# Shaping a minibinder for a Williamsia acyltransferase

How does a small protein grip a surface that is partly greasy and partly charged? This site on a Williamsia acyltransferase mixes prolines, leucines and aromatic rings with several arginines. A binder must cover nonpolar groups without cutting charges off from water or a partner.

The target sequence: MDTTPEECLNMIRRLLAALLRPVEPFLWMLPPSRLKNRALTLIGHDIAATARIGPVLVLGCERIVVGERSTIGPFNVFRSMRLVRIGIDCIFGQLNYVSAAPSFRALHPDAGGLIIGDLTIVTNRHYFDCSGEVVLKARSIVGGVRTILQTHEADLGRCTQTAGRITLHEGAMTATGCILMRGAELPSNSMLAAGSLLRGATKNGAPAEHLYVGRPAEAVRPLPPMKYWTRTDNEMPPDRVDL

The starting binder, 77 residues long: MSFNVKGYTDEQQAALWEASLPAWLKMPEIAAKFLDDDLDDDDFEEDIEEVIELYLAAQAEVAGKYGLDFDEDSLDS

Structure prediction before any mutation:
Amino acid sequence: MDTTPEECLNMIRRLLAALLRPVEPFLWMLPPSRLKNRALTLIGHDIAATARIGPVLVLGCERIVVGERSTIGPFNVFRSMRLVRIGIDCIFGQLNYVSAAPSFRALHPDAGGLIIGDLTIVTNRHYFDCSGEVVLKARSIVGGVRTILQTHEADLGRCTQTAGRITLHEGAMTATGCILMRGAELPSNSMLAAGSLLRGATKNGAPAEHLYVGRPAEAVRPLPPMKYWTRTDNEMPPDRVDL
Amino acid sequence: MSFNVKGYTDEQQAALWEASLPAWLKMPEIAAKFLDDDLDDDDFEEDIEEVIELYLAAQAEVAGKYGLDFDEDSLDS
Repeated sequence: MDTTPEECLNMIRRLLAALLRPVEPFLWMLPPSRLKNRALTLIGHDIAATARIGPVLVLGCERIVVGERSTIGPFNVFRSMRLVRIGIDCIFGQLNYVSAAPSFRALHPDAGGLIIGDLTIVTNRHYFDCSGEVVLKARSIVGGVRTILQTHEADLGRCTQTAGRITLHEGAMTATGCILMRGAELPSNSMLAAGSLLRGATKNGAPAEHLYVGRPAEAVRPLPPMKYWTRTDNEMPPDRVDL
Repeated sequence: MSFNVKGYTDEQQAALWEASLPAWLKMPEIAAKFLDDDLDDDDFEEDIEEVIELYLAAQAEVAGKYGLDFDEDSLDS
């Protein structure tokens, strides 16, 4: 017998992966644990040891990457994604729906991605159509509830569908009930007011550090300097109640 | 589990997880359909709406039991 300890471990890992891969969706439904994270990494994902992932529904996704100390709450749905990448110290809430139409992958290598930078917060009950790509850069917030990010749309004149990118730039945040359409970019440290609709980027000079309001949204005023822009953690404690 | 509703005690959070069991058990059913290639888009959307409603009902049940306000906007990560 001339099998080294390293060779034996590699054979065991391959056997475990082959047993787990056919039942991958059930692994995602387990409570948070370091064992869950290792099992998911064994079958091809990249889950940091300190990540905490609640029971979620993951169907037909190629690769999910979750950084250290990031959390994914329960009852999120990820379907048909090429890549979900969540950075370090992120909060991904509950009941979010994330999907991509697979047909766009043949047209662009980046299609089907949800890319989330460090210290980013996604709250609850949002809809992410990532048939193109959604990018949430560092320290951004998809806040409130029921924001829709829709990266693809029909082109009725050509009888086709098109997809694009939606980007929240560093420190940008959306309030409750926003709609972001294919091509939309919310500039750095800017806010999209509740109920606003942001259309695709159409011009240079969309200002950073502004409040964006309306349907369609426009920059309406500069924001004062905010502690939020330089935060190094996700602590946002209550301060007062104005009744 | 450690995923809190904003301001819930450990006891209240545990109660929420227990009440959420019907929602949690719906997910394996959906996954089984997917793995058997029996999950069409209309069925999937209906099944997901059911999971959401079961979880929100669990939150309402726990809020009622402990005299708490219920608002889906109050969910924590």

All structures here, and all verdicts on whether binding rises, falls or holds, come from computation rather than measurement. Each step alters the running best, initially the starting binder. Residues belong to the binder unless marked as the target's.

## Step 1

Problem: What happens to predicted binding if we go with F3L+F34V?

Solution: Very little, so neither is kept. In the N-terminal loop, F3 spreads over a patch including target P32, R52 and P74, whereas leucine meets only target P55 and P74. On helix 1, V34 retains target L59 but loses target G60. New backbone hydrogen bonds from N4 to the target may compensate.

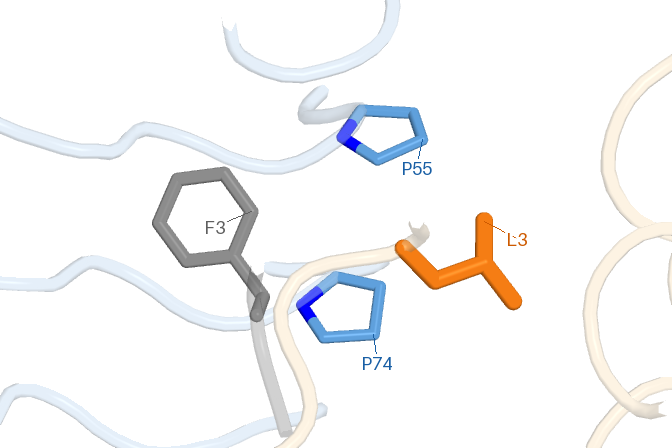
F3L near target P55 and P74, with the old binder overlaid on the new pose (old side chain gray, new orange, target blue). Throughout, dashed lines are the polar contacts of just the one model drawn; the text follows the consensus of the predictions, so the two can differ.

## Step 2

Problem: Could you tell me whether F3Y+M27A improves predicted affinity?

Solution: No, it drops sharply, and we discard both. Y3 settles against target P55, P74 and F75. On helix 1, M27 reaches target M29, P55, V56 and F75, but alanine reaches only the first. W24 also loses its hydrogen bond to target M29's backbone. Removing methionine's long nonpolar chain is the likelier cause, though it is not tested alone.

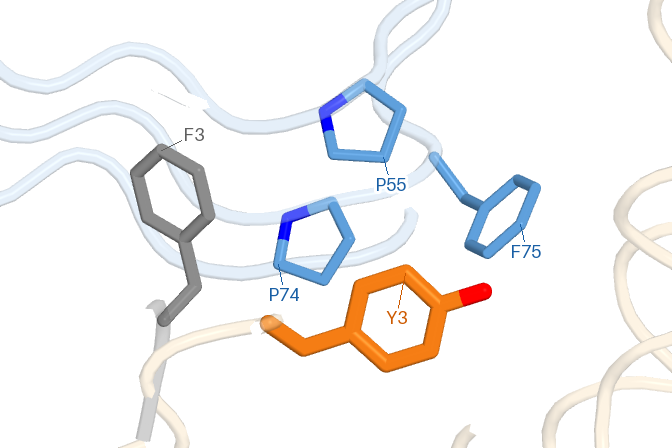
F3Y near target P55, P74 and F75, with the old binder overlaid on the new pose.

## Step 3

Problem: What verdict would you give A32R+I52T+L56I for predicted binding?

Solution: Favourable; this becomes the running best. On helix 2, position 52 moves from target R125 to target L95, which may suit threonine's methyl group. Positions 32 and 56 remain marginal. Elsewhere, Q59 hydrogen-bonds to target Q94 and D73 forms a salt bridge with target R146. No single substitution can claim the gain.

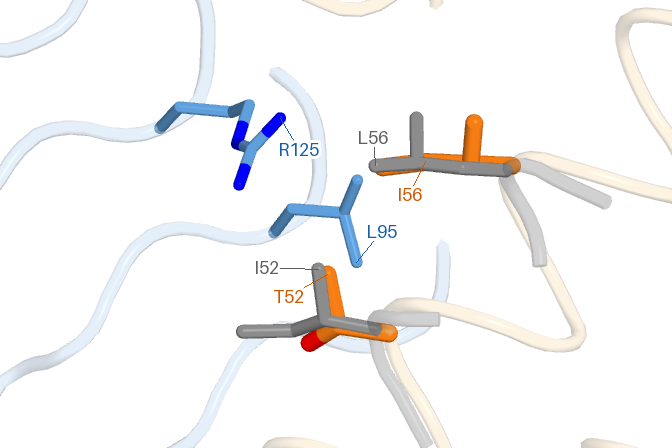
I52T and L56I with target L95 and R125.

## Step 4

Problem: Does L39Q+F44Y+D76A make the binder less effective in the model?

Solution: No, about equally effective; none is kept. F44, on helix 2, covers target L59, V77, R79 and Y97, while tyrosine retains only the arginine. Position 39 stays peripheral. A76 preserves the hydrogen bond to target Q94, which uses the binder's backbone. New contacts from I48 and T52 to target Y97 may offset the losses.

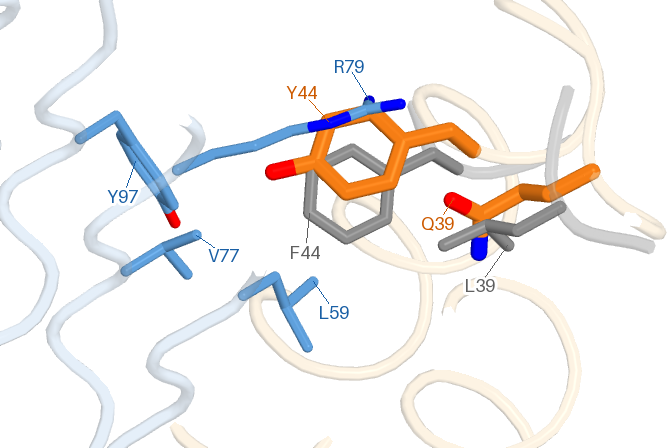
F44Y and L39Q with target L59, V77, R79 and Y97.

## Step 5

Problem: What happens to predicted binding with P28G+Q59K?

Solution: It improves, giving a new running best. Yet G28, on helix 1, largely gives up proline's contact with target F26 and M29, and K59 loses the hydrogen bond to target Q94. Meanwhile W24 gains packing against target M29, and M27 against target P55. Perhaps removing the rigid proline lets the helix settle, but lysine may also contribute.

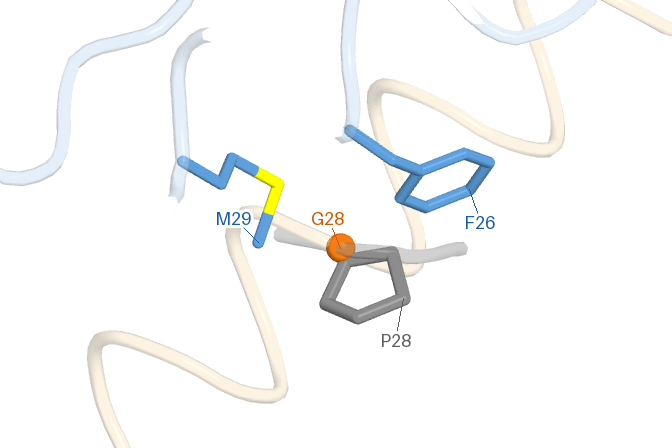
P28G beside target F26 and M29.

## Step 6

Problem: Would you tell me whether S2G+F34Y raises predicted affinity?

Solution: No, it holds steady, and the running best stands. Position 2 only grazes the target either way. Y34 keeps its ring on target L59 and adds a hydrogen bond to target G60's backbone. That bond may merely repay the cost of taking those groups from water.

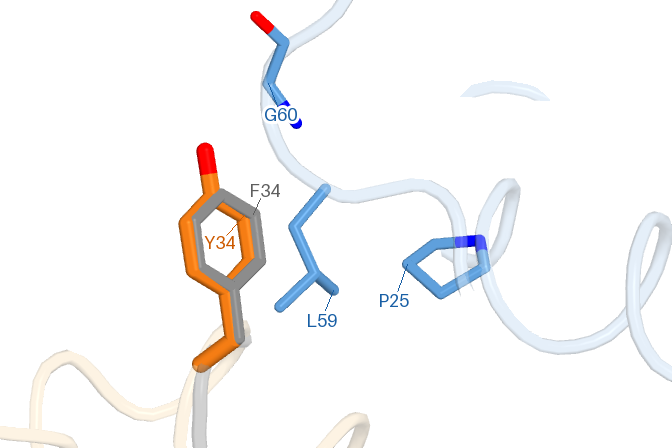
F34Y with target P25, L59 and G60.

## Step 7

Problem: How would you judge A23S+I30Y for predicted binding?

Solution: Unfavourable, so both are dropped. Both sit on helix 1. S23 still meets target F75, but brings a hydroxyl to a nonpolar ring. I30 rests on target L57, which the larger tyrosine scarcely reaches. Either mismatch could explain the decline.

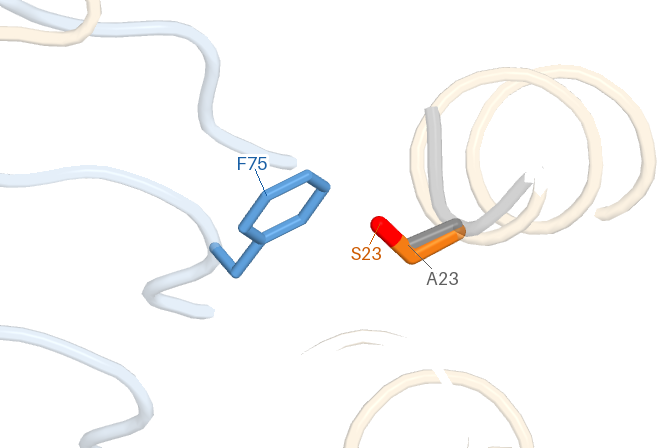
A23S beside target F75.

## Step 8

Problem: Is N4E+Q13N+F34Y expected to make the binder less effective?

Solution: No, it is much the same, and we keep none. E4 loses asparagine's contact with target T71, and position 13 has no lasting contact before or after. Y34 again hydrogen-bonds to target G60 without evident benefit.

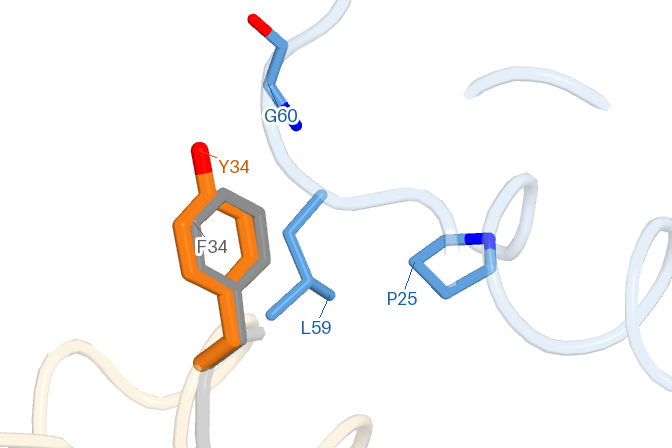
F34Y near target P25, L59 and G60.

## Step 9

Problem: What does S2G+N4E do to predicted binding?

Solution: Nothing much, so the running best stays. G2 remains marginal, while E4 leaves target T71 for a salt bridge with target R52. A charge pair on a probably mobile terminus may be worth little against competing water.

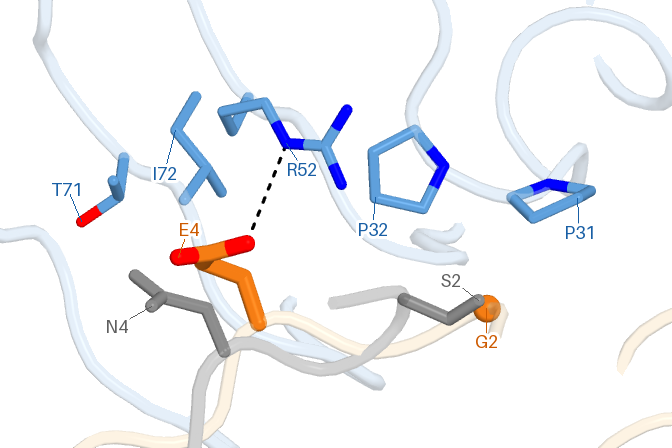
N4E and S2G with target P31, P32, R52, T71 and I72.

## Step 10

Problem: Can you say whether L35K+F44I improves predicted affinity?

Solution: No, affinity drops, and both are set aside. On helix 1, L35 lies against target P25 and F26, a nonpolar patch that charged lysine mostly abandons. I44 loses target L59 and Y97. Tyrosine loses those too in step 4 without an overall penalty, which casts some suspicion on the lysine.

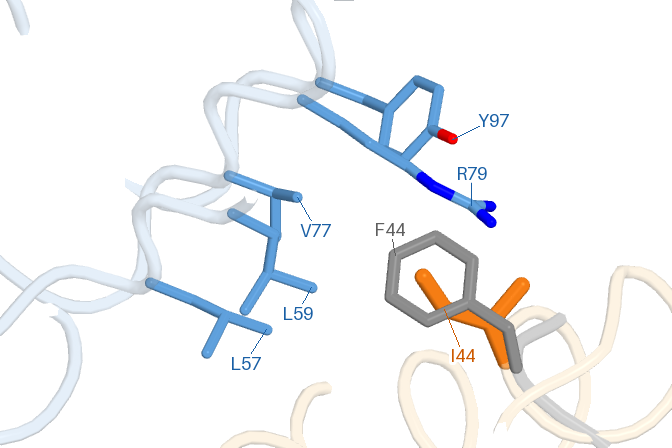
F44I with target L57, L59, V77, R79 and Y97.

## Step 11

Problem: What is your verdict on N4H+A31H+D73S for predicted binding?

Solution: Strongly unfavourable; none goes forward. H4 keeps target T71. On helix 1, bulky H31 meets target P25 where alanine meets target F26, and L35 loses that phenylalanine too. In the C-terminal loop, S73 forfeits the salt bridge to target R146. Crowding, lost charge pairing or both could be responsible.

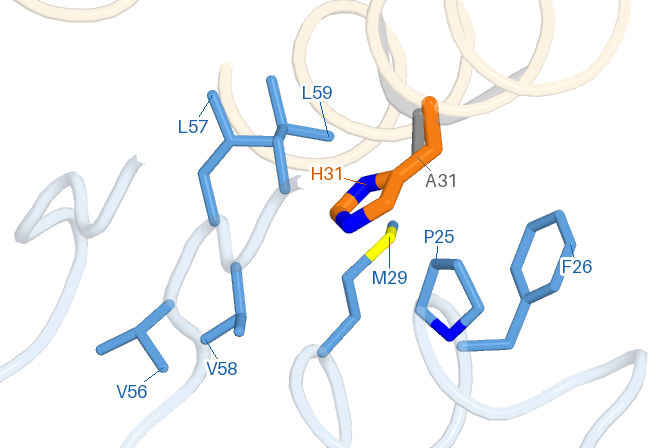
A31H with target P25, F26, M29 and V56 through L59.

## Step 12

Problem: Does N4E+L35V weaken the binder in the model?

Solution: No, it is equally effective, and the running best is unchanged. E4 again pairs with target R52. V35 keeps target P25 and F26, suggesting that a smaller nonpolar side chain suffices here.

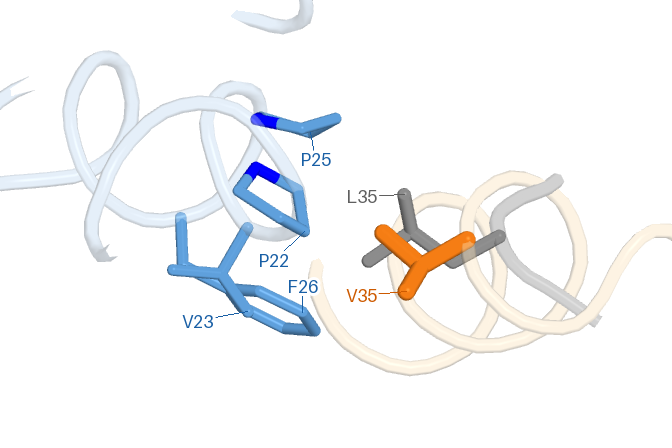
L35V with target P22, V23, P25 and F26.

## Step 13

Problem: What happens to predicted binding if we choose K6Y+R32F?

Solution: It is roughly unchanged, so neither stays. Y6 brushes target E235, where lysine has no stable contact. F32 rests on target F26, which arginine only skims. The contacts do not explain why this added aromatic packing earns nothing.

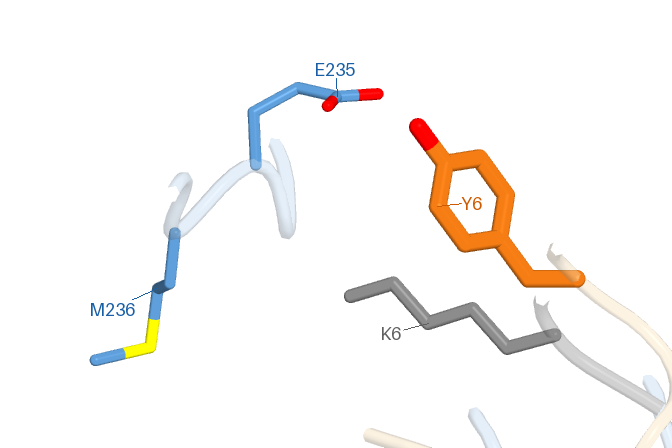
K6Y near target E235 and M236.

## Step 14

Problem: Please tell me, does N4E+F34Y+L35V improve predicted affinity?

Solution: No, it is steady, and we keep the running best. E4 pairs with target R52, Y34 hydrogen-bonds to target G60, and V35 holds target P25 but loses target F26. Even together, the added polar bonds bring no net gain.

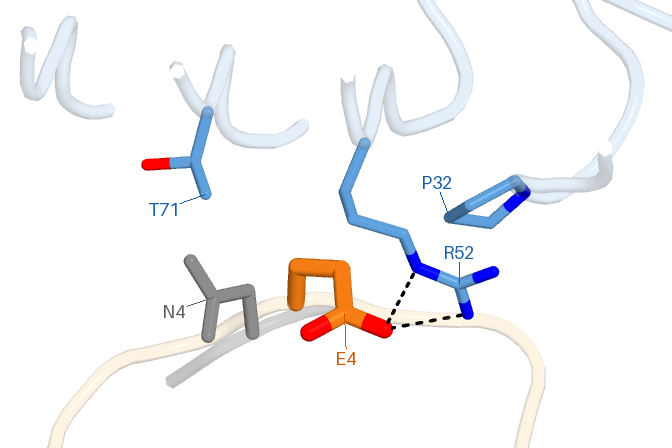
N4E with target P32, R52 and T71.

## Step 15

Problem: How would you rate A23V+I48L+E72F for predicted binding?

Solution: Very unfavourable, and all are discarded. V23 still meets target F75, but V51 loses that ring and M27 loses target P55, so valine's bulk may disturb the packing. L48, on helix 2, gains a hold on target V77 and Y97. In the C-terminal loop, F72 lies on target L95 and R125, losing both the backbone hydrogen bond to that arginine and a nearby negative charge. The blame cannot be apportioned.

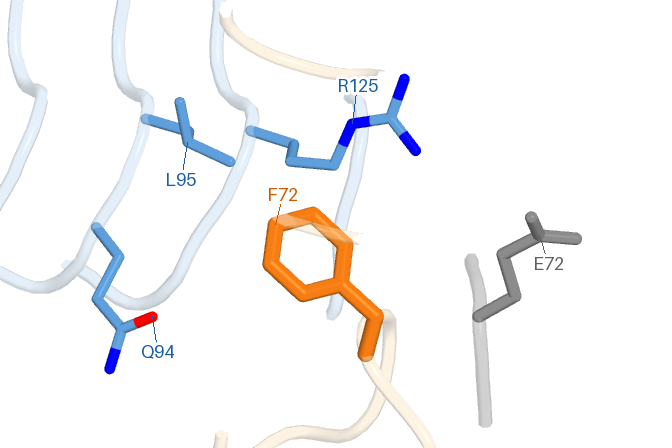
E72F with target Q94, L95 and R125.

## Step 16

Problem: Does A31S+I48V leave the binder less effective, as modelled?

Solution: No, about as effective; neither is adopted. Serine, nearly as small as alanine, stays on target F26. V48 meets target V77 and Y97 more firmly than isoleucine, as leucine does in step 15, hinting that the loss there arises elsewhere.

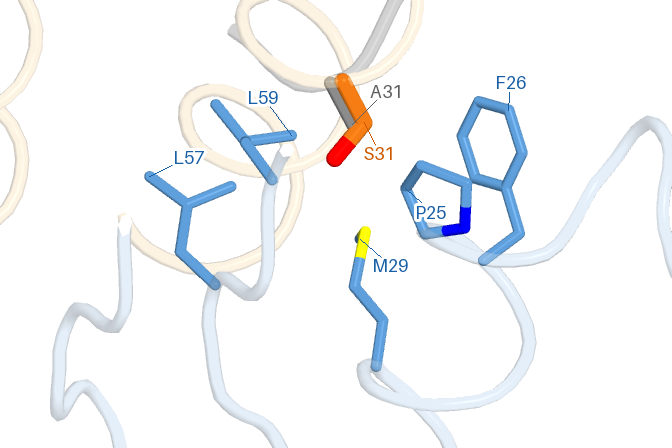
A31S with target P25, F26, M29, L57 and L59.

## Step 17

Problem: What becomes of predicted binding with F34R+K59E?

Solution: It weakens, so both are rejected. R34 still touches target L59, but puts a charge beside a leucine, unlike the tolerated valine and tyrosine. E59 gains a hydrogen bond to target Q94, while S74 loses its backbone bond to target N124. Either charge change could be at fault.

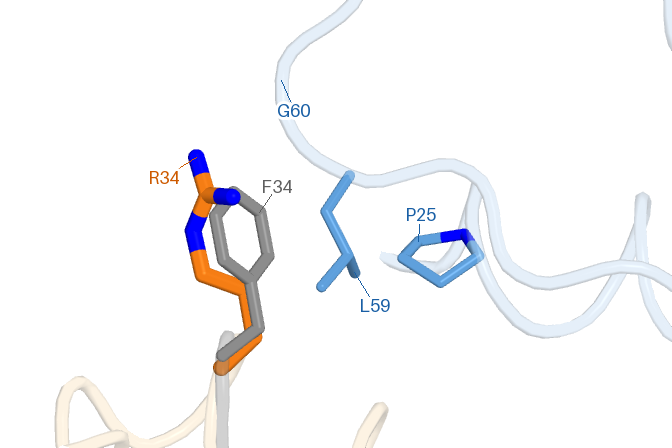
F34R with target P25, L59 and G60.

## What this target wants

The overall best comes from step 5 and carries P28G+A32R+I52T+L56I+Q59K. Its predicted binding is far better than the starting binder's, and its interface is modelled with confidence.

The final sequence: MSFNVKGYTDEQQAALWEASLPAWLKMGEIARKFLDDDLDDDDFEEDIEEVTELYIAAKAEVAGKYGLDFDEDSLDS

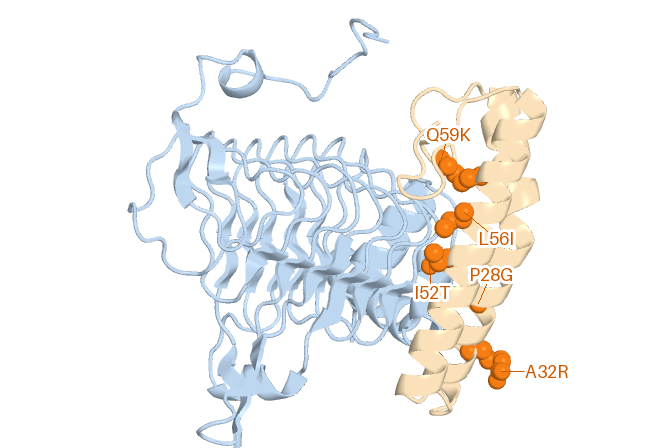
The final complex, with the target pale blue, the binder pale orange and side chains that differ from the start as orange spheres.

The predictions favor a nonpolar face on helix 1, with W24 and the long M27 covering target M29, P55 and F75. They favor alanine at 23, a small residue at 31, and uncharged, largely nonpolar side chains at 30, 34 and 35 for target L57, L59, P25 and F26. G28 with K59, and T52 with R32 and I56, are supported only as groups.

On helix 2, the modelled interface uses aromatic F44 against target L59, R79 and Y97, and Y55 against target F75 and Q94. At the edges, acidic D41 and D73 pair with target R79 and R146, while the C-terminal backbone hydrogen-bonds to target N124 and R125.

Extra polar bonds from positions 4 and 34 bring no predicted gain. The designs predicted to be weaker counsel against truncating M27, adding bulk at 23, 30 or 31, placing a hydroxyl at 23 or a charge at 34 or 35, and removing the acids at 72 and 73, although each warning comes from substitutions made in combination.